Student: An aspartate juts from a target helix beside a hydrophobic patch. What protein is this?

Tutor: PhnG, a protein of the bacterial phosphonate C-P lyase system. Every structure and binding outcome here is a computed prediction, with no experimental measurement behind it.

Student: These are the sequences.

Target: MNKLSRGERSELLAATDPDLLTAMGDLCLQGIDNPEIITGPQVGTVVLTLREPIEEKRFHLGEVLATKTEVMHRGTQGWALLMGDNPIASLAAAICDAEIEAGGPYAADVEMLLGETTQKIQNQRAAEWQELSETIVNFEAIE

Starting minibinder: QLSFAALQRLFPGLELEFRPFPPSPSEEEAEEALEEVRSSRGSAVEEMALEAYLAEIRRRRRRR

Backbone model:
């Protein structure tokens, strides 16, 4: 059984439907006091800089609207940095991140949600790839 | 859809710096939103987010 890295988990949380994230966050809070919020949810921008390693030059690539949240949930730090203006989903994602990391009672439910997100992404990529392949063949046949 | 994690995989030397905006709604608007969430069976997460937002607005009012 392969476990997700924390980075892979963060990517899947960011790709999960915000309403499903919020509902999962609500589930993770059942029966306990609210977690401590360390940071946010804060809307802002993420400045993207590419550091060239040989000469250590920095290239500004752009700025992306994002929402950052950090919590202490079940004694474990959780965090999220989502693209877009989405403070509620960002807070939910941070709670879910900490729930899995802490091995909380709803960690398996969060992992199941992320598995559903994974399947949705894979289904979308397979469909897009099939359409692209069919388009390429049809384009060549027209000649 | 791209995420920050996907961008970091595509560009291994990528550095991220978060710069927060100041809170945009007024304290009054945030209080009204919180009251509505509480009265309408709102999400616990949504209520937490609004409470944190109000606390930040009030914290900033005390500082120079």
């Amino acid at each position: 059984m392969n476990k997700l890295s924390r980075g892979e988990r963060s990517e899947l949380l960011a790709a999960t439907d915000p309403d499903l994230l919020t509902a999962m966050g609500d589930l993770c809070l059942q029966g306990i006091d609210n977690p401590e919020i360390i940071t946010g949810p804060q809307v802002g921008t993420v400045v993207l800089t590419l550091r060239e390693p040989i000469e250590e030059k920095r290239f500004h690539l752009g700025e992306v609207l994002a929402t950052k949240t950090e919590v202490m949930h079940r004694g474990t730090q959780g965090w999220a940095l989502l693209m877009g203006d989405n403070p509620i989903a960002s807070l939910a994602a941070a709670i879910c991140d900490a729930e899995i990391e802490a091995g909380g009672p709803y960690a398996a439910d969060v992992e199941m949600l992320l598995g559903e997100t994974t399947q949705k992404i894979q289904n979308q990529r397979a469909a897009e790839w099939q359409e692209l392949s069919e388009t390429i063949v049809n384009f060549e046949a027209i000649e | 859809q791209l995420s920050f994690a996907a961008l970091q995989r595509l560009f291994p030397g990528l550095e991220l710096e978060f710069r927060p905006f100041p809170p945009s709604p007024s304290e009054e608007e945030a209080e009204e939103a919180l009251e509505e969430v509480r009265s309408s069976r709102g999400s616990a997460v949504e209520e937490m987010a609004l409470e944190a937002y109000l606390a930040e607005i009030r914290r900033r009012r005390r500082r120079r």

How do they meet?

Tutor: That aspartate, target D26, hydrogen-bonds to the start of the binder's third helix. The binder's first strand pairs with the target strand around V47, and its first helix rests on the target's sheet. Each candidate carries substitutions in the binder and is compared with the incumbent, the best design so far.

Student: What do F18→D and V45→Y do?

Tutor: They are expected to reduce affinity sharply, and no reliable complex emerges. The binder's strand residue F18 lay against target Q42, G44, A66, K68 and L81, while its helical V45 nestled among target G25, D26, I88, L91 and A92. Aspartate may be too polar and tyrosine too bulky, but either could be responsible.

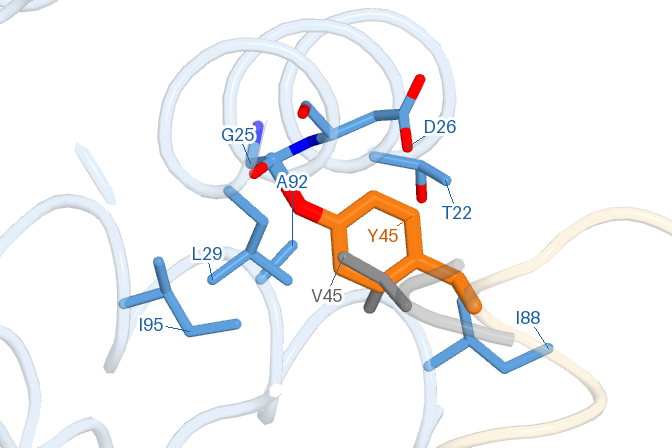
Binder V45→Y near target G25, D26, I88 and A92, with the old side chain gray, the new one orange and target residues blue. In every panel, a dashed line is a polar contact in that particular model; the description keeps to bonds found in a majority of the models.

Student: And F4→P with F21→L?

Tutor: Predicted affinity is about unchanged. In the binder's first helix, F4 covered target V46, L48, V64, A66, L81 and M83; proline keeps only L81. In the loop after the binder's strand, L21 retains the backbone hydrogen bond to target V43 but packs only against G44. Fresh contacts elsewhere may compensate.

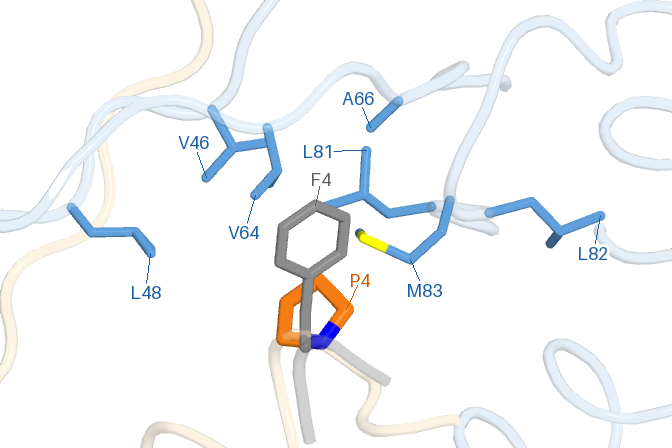
Binder F4→P beside target V46, V64, L81 and M83.

Student: How about L2→R and F18→I?

Tutor: That candidate is expected to reduce affinity. Near the binder's N-terminus, R2 only grazes target M83, where leucine rested. Binder I18 reaches just target L81, perhaps because a branched side chain cannot spread across the sheet as a ring does.

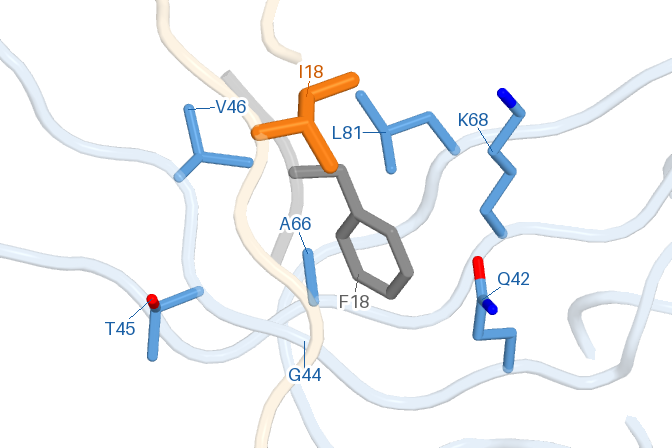
Binder F18→I near target Q42, A66, K68 and L81.

Student: F18→V with S43→T?

Tutor: Reduced affinity is expected. Binder T43, just before the third helix, preserves the hydrogen bond to target D26. Binder V18 scarcely reaches the sheet, and nearby F21 loses its backbone bond to target V43, suggesting that this end of the strand loosens.

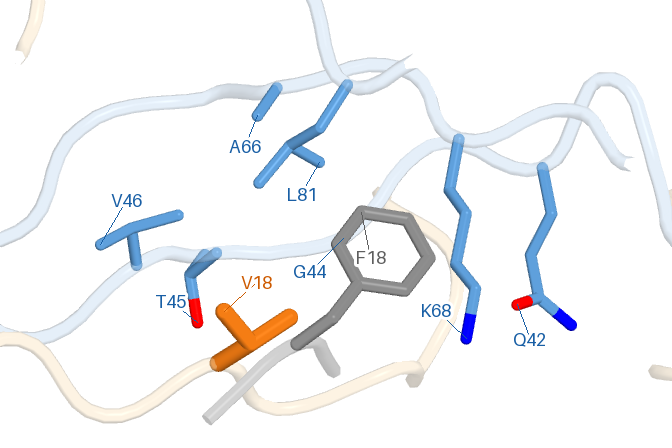
Binder F18→V near target T45, V46 and L81.

Student: What about E15→Q and E46→L?

Tutor: Together they are expected to reduce affinity. On the binder's strand, neutral Q15 keeps the backbone bond to target T49 but forfeits salt bridges with R51 and R58. On its third helix, L46 touches target I88 as glutamate did. These contacts don't settle which substitution is costly.

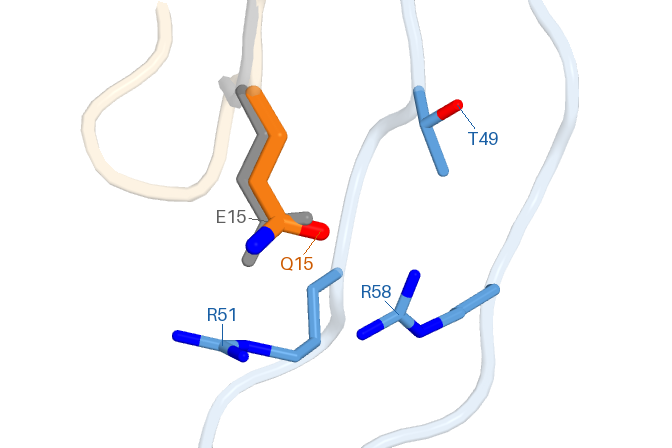
Binder E15→Q facing target T49, R51 and R58.

Student: G13→Q with V45→Y?

Tutor: A steep reduction in affinity is expected, with no trustworthy bound arrangement. Binder G13, in the loop before the strand, made a backbone bond to target R51. Tyrosine at binder position 45 is shared with the earlier collapse, which suggests crowding against the target's helices.

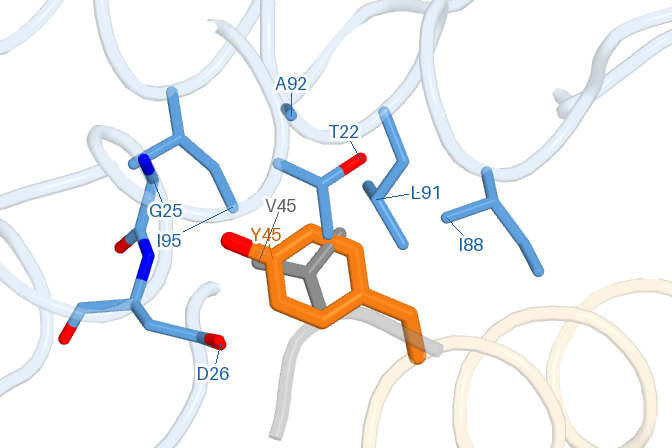
Binder V45→Y among target G25, D26, L91 and A92.

Student: Suppose side chains shrink, with L16→V and V45→A?

Tutor: This too is expected to reduce affinity greatly, leaving the binder's placement uncertain. Its strand residue L16 previously leaned on target V46. Alanine may underfill the hollow that binder V45 occupied, though the two substitutions cannot be separated.

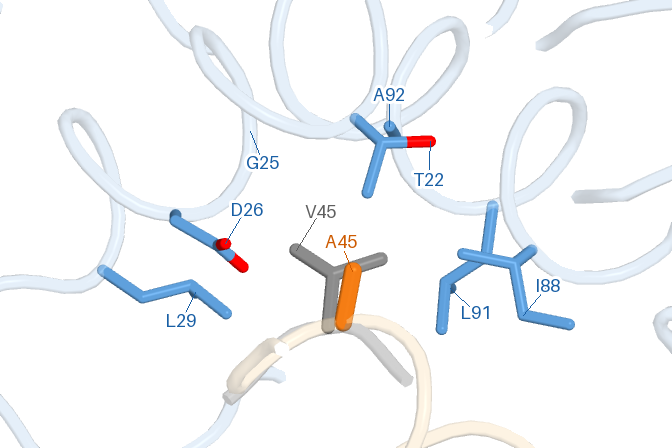
Binder V45→A near target D26, I88, L91 and A92.

Student: F18→G and A49→F?

Tutor: The pair is expected to reduce affinity. The binder's third helix gains packing through F49 against target P41, P87 and I88, which alanine hardly engaged. Binder G18, lacking a side chain, leaves the sheet uncovered, and the new ring apparently cannot make up for it.

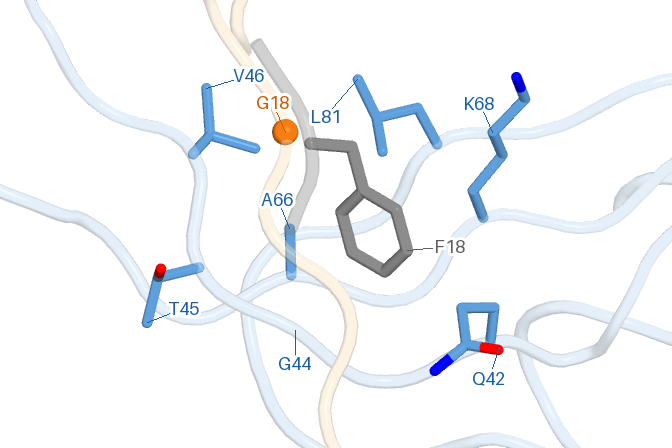
Binder F18→G near target Q42, G44, K68 and L81.

Student: How do E15→I and R19→P fare?

Tutor: They are expected to reduce affinity. Binder I15 holds target T49 but cannot form salt bridges. Further along the strand, P19 still touches target V47 but loses the backbone bond to T45, plausibly because proline has no amide hydrogen. Binder F18 also slips off target Q42 and A66.

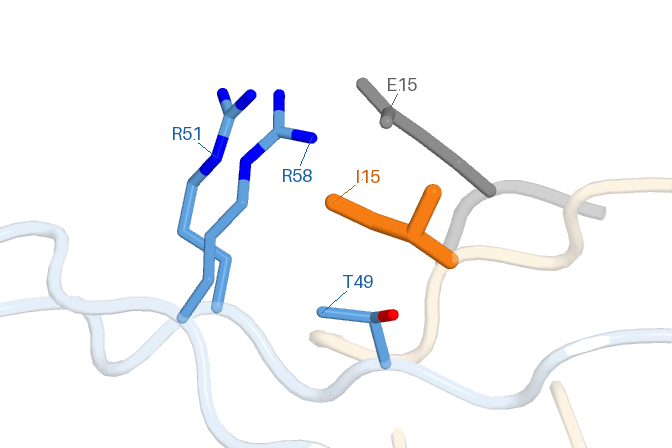
Binder E15→I facing target T49, R51 and R58.

Student: F4→L with E15→G?

Tutor: Little change in affinity is expected. Binder L4 preserves much of the hydrophobic packing, on target V46, V64, L81 and M83. Binder G15 keeps its backbone bond to target T49, so the salt bridges appear dispensable here.

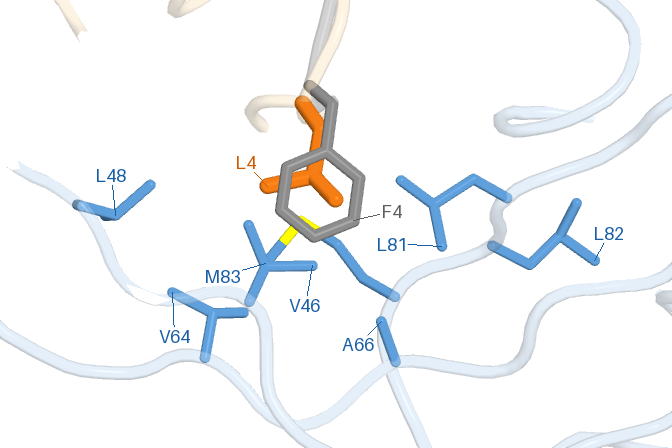
Binder F4→L beside target V46, V64, L81 and M83.

Student: F18→I alongside E51→Q?

Tutor: Expect reduced affinity. Binder I18 contacts target K68 and L81 but misses Q42, G44 and A66. On the binder's third helix, E51 merely brushed target N34, and glutamine finds no lasting partner. The missing ring is the likelier cause.

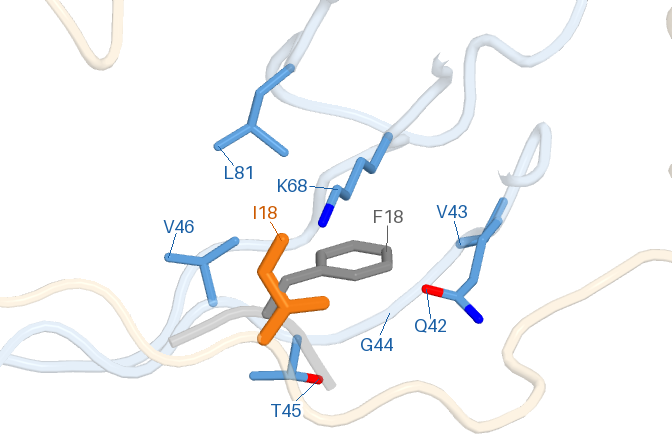
Binder F18→I near target Q42, G44, K68 and L81.

Student: And E51→Q with R19→E?

Tutor: Predicted affinity holds steady. Binder E19 loses packing on target V47 yet keeps the backbone bond to T45, while binder Q51 skims target N34. This tolerance strengthens the case against F18→I in the previous candidate.

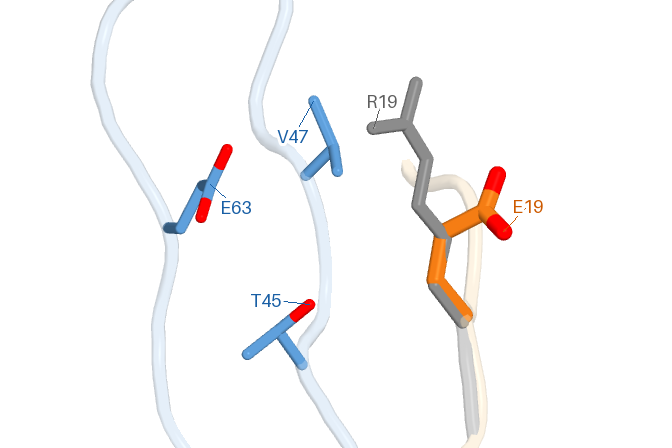
Binder R19→E near target T45 and V47.

Student: S3→A and L14→D?

Tutor: Affinity is expected to stay similar. The binder's loop residue A3 eases away from target E11. At the start of its strand, D14 is as peripheral as leucine was. Binder G13 loses its bond to target R51 without evident cost.

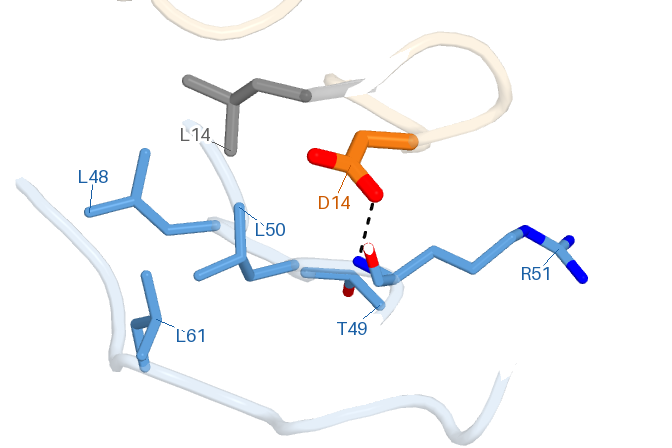
Binder L14→D near target T49, L50 and R51.

Student: L14→Q with E15→Q?

Tutor: Again, no real shift in affinity is expected. Binder Q14 settles against target L50, while Q15 loses both its salt bridges and its backbone bond to target T49. This end of the strand seems forgiving.

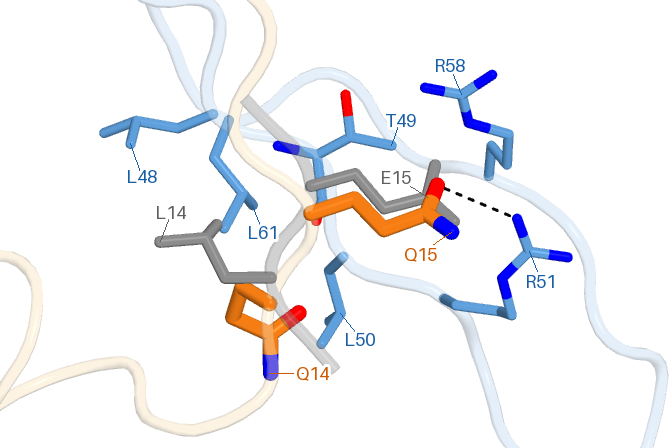
Binder L14→Q and E15→Q near target T49, L50, R51 and R58.

Student: What about F21→L and E46→K?

Tutor: This candidate is expected to enhance affinity and becomes the incumbent. Binder L21 gives up packing on target V43, T45 and L65 but keeps its backbone bond. Binder K46 reaches target T22 as well as I88, and binder A49 settles on target I88 and L91. Lysine may suit the acidic neighborhood of target D26, although no salt bridge appears and neither substitution is tested alone.

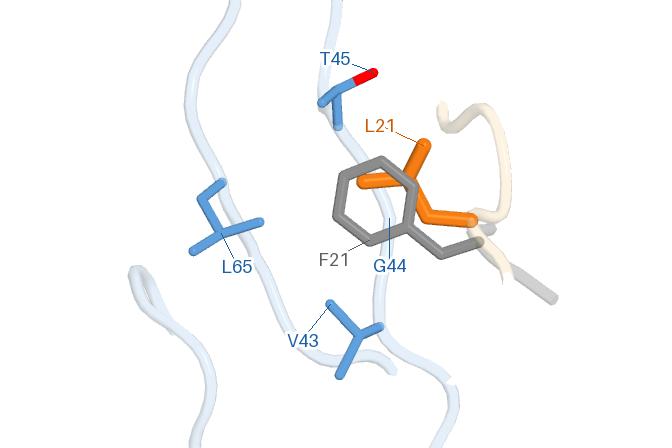
Binder F21→L beside target V43, G44, T45 and L65.

Student: What if L21→F restores the ring, together with L2→R?

Tutor: That is expected to reduce affinity. Binder F21 recovers its old contacts, but binder A49 leaves target L91 and binder Y53 leaves target V43. Binder R2, like leucine, hardly meets target M83. More packing at one position guarantees nothing overall.

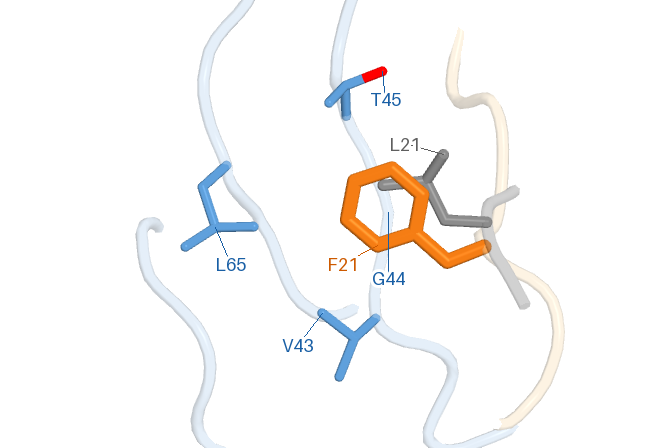
Binder L21→F beside target V43, G44, T45 and L65.

Student: L16→F and S26→T?

Tutor: Enhanced affinity is expected, and both carry forward. Binder F16 spans target V46 and L48, where leucine reached only V46, and binder L21 gains a hydrogen bond to target Q42. The binder's loop position 26 makes no lasting contact either way, so fuller hydrophobic coverage is the plausible, unproven explanation.

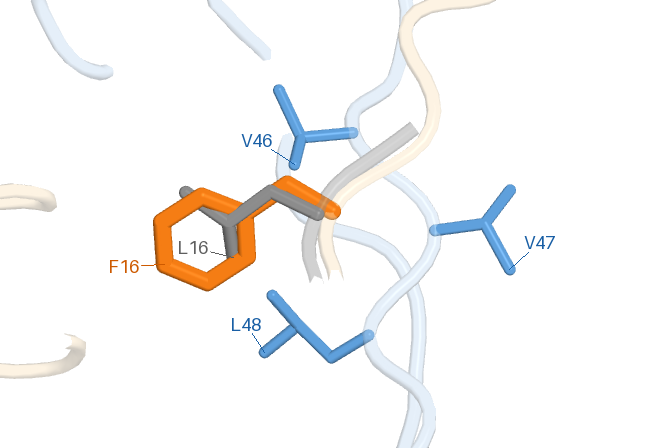
Binder L16→F beside target V46, V47 and L48.

Student: L2→Y with L14→M?

Tutor: Affinity is expected to remain level. Binder Y2 stays at the fringe of target M83. Binder M14 adds packing on target L48, which F16 already covers, perhaps leaving little to gain.

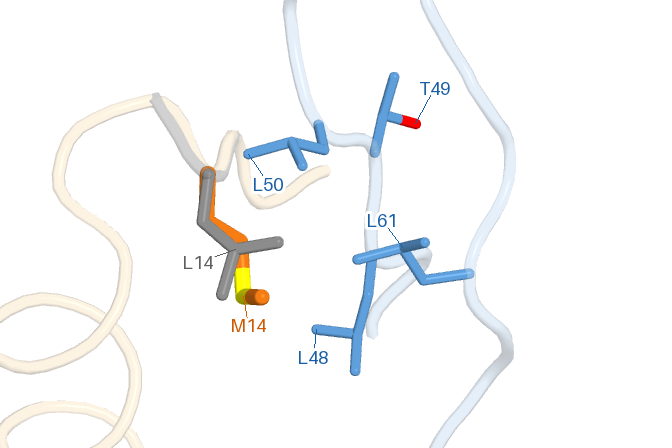
Binder L14→M near target L48, T49, L50 and L61.

Student: And R19→I with Y53→V?

Tutor: They are expected to enhance affinity, giving a new incumbent. Binder I19 keeps the backbone bond to target T45 and the packing on V47, and its branched shape generally favors strands. On the binder's third helix, V53 retains target P87 but drops P41, V43 and a hydrogen bond to D85. The contacts alone don't explain the gain.

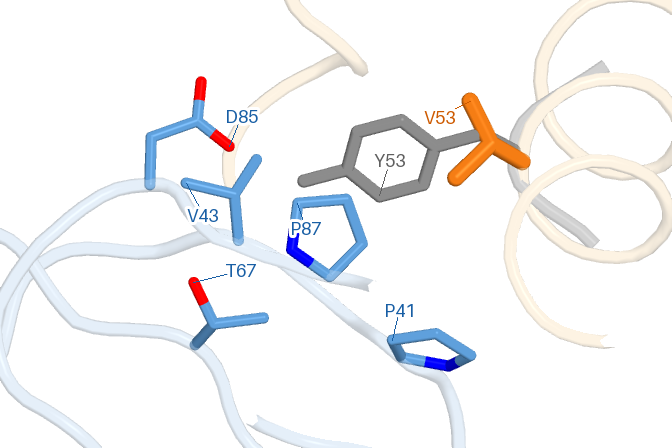
Binder Y53→V near target P41, V43, D85 and P87.

Student: Which design is best overall?

Tutor: That incumbent, carrying L16→F, R19→I, F21→L, S26→T, E46→K and Y53→V. Its interface is modelled confidently, and it is expected to enhance affinity greatly over the start.

Final binder: QLSFAALQRLFPGLEFEFIPLPPSPTEEEAEEALEEVRSSRGSAVKEMALEAVLAEIRRRRRRR

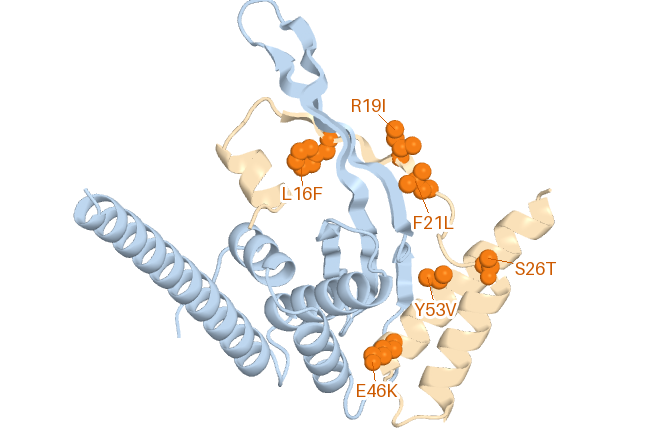
The final complex, with the target pale blue, the binder pale orange and side chains that differ from the start as orange spheres.

Student: So what does this target want?

Tutor: The predictions favor a binder strand whose backbone pairs with target V43, T45, V47 and T49, with phenylalanine at binder positions 16 and 18 covering the sheet. They also favor a helix that begins at target D26 and places valine at binder position 45 against L91 and A92. Around these, the best design has binder I19, L21, K46, A49 and V53, with M48 against target I37 and L91. Binder positions 4, 14 and 15 appear more permissive.

Although substitutions always come in pairs, the predictions argue against losing the ring at binder position 18, putting tyrosine or alanine at 45, or interrupting the strand with proline at 19.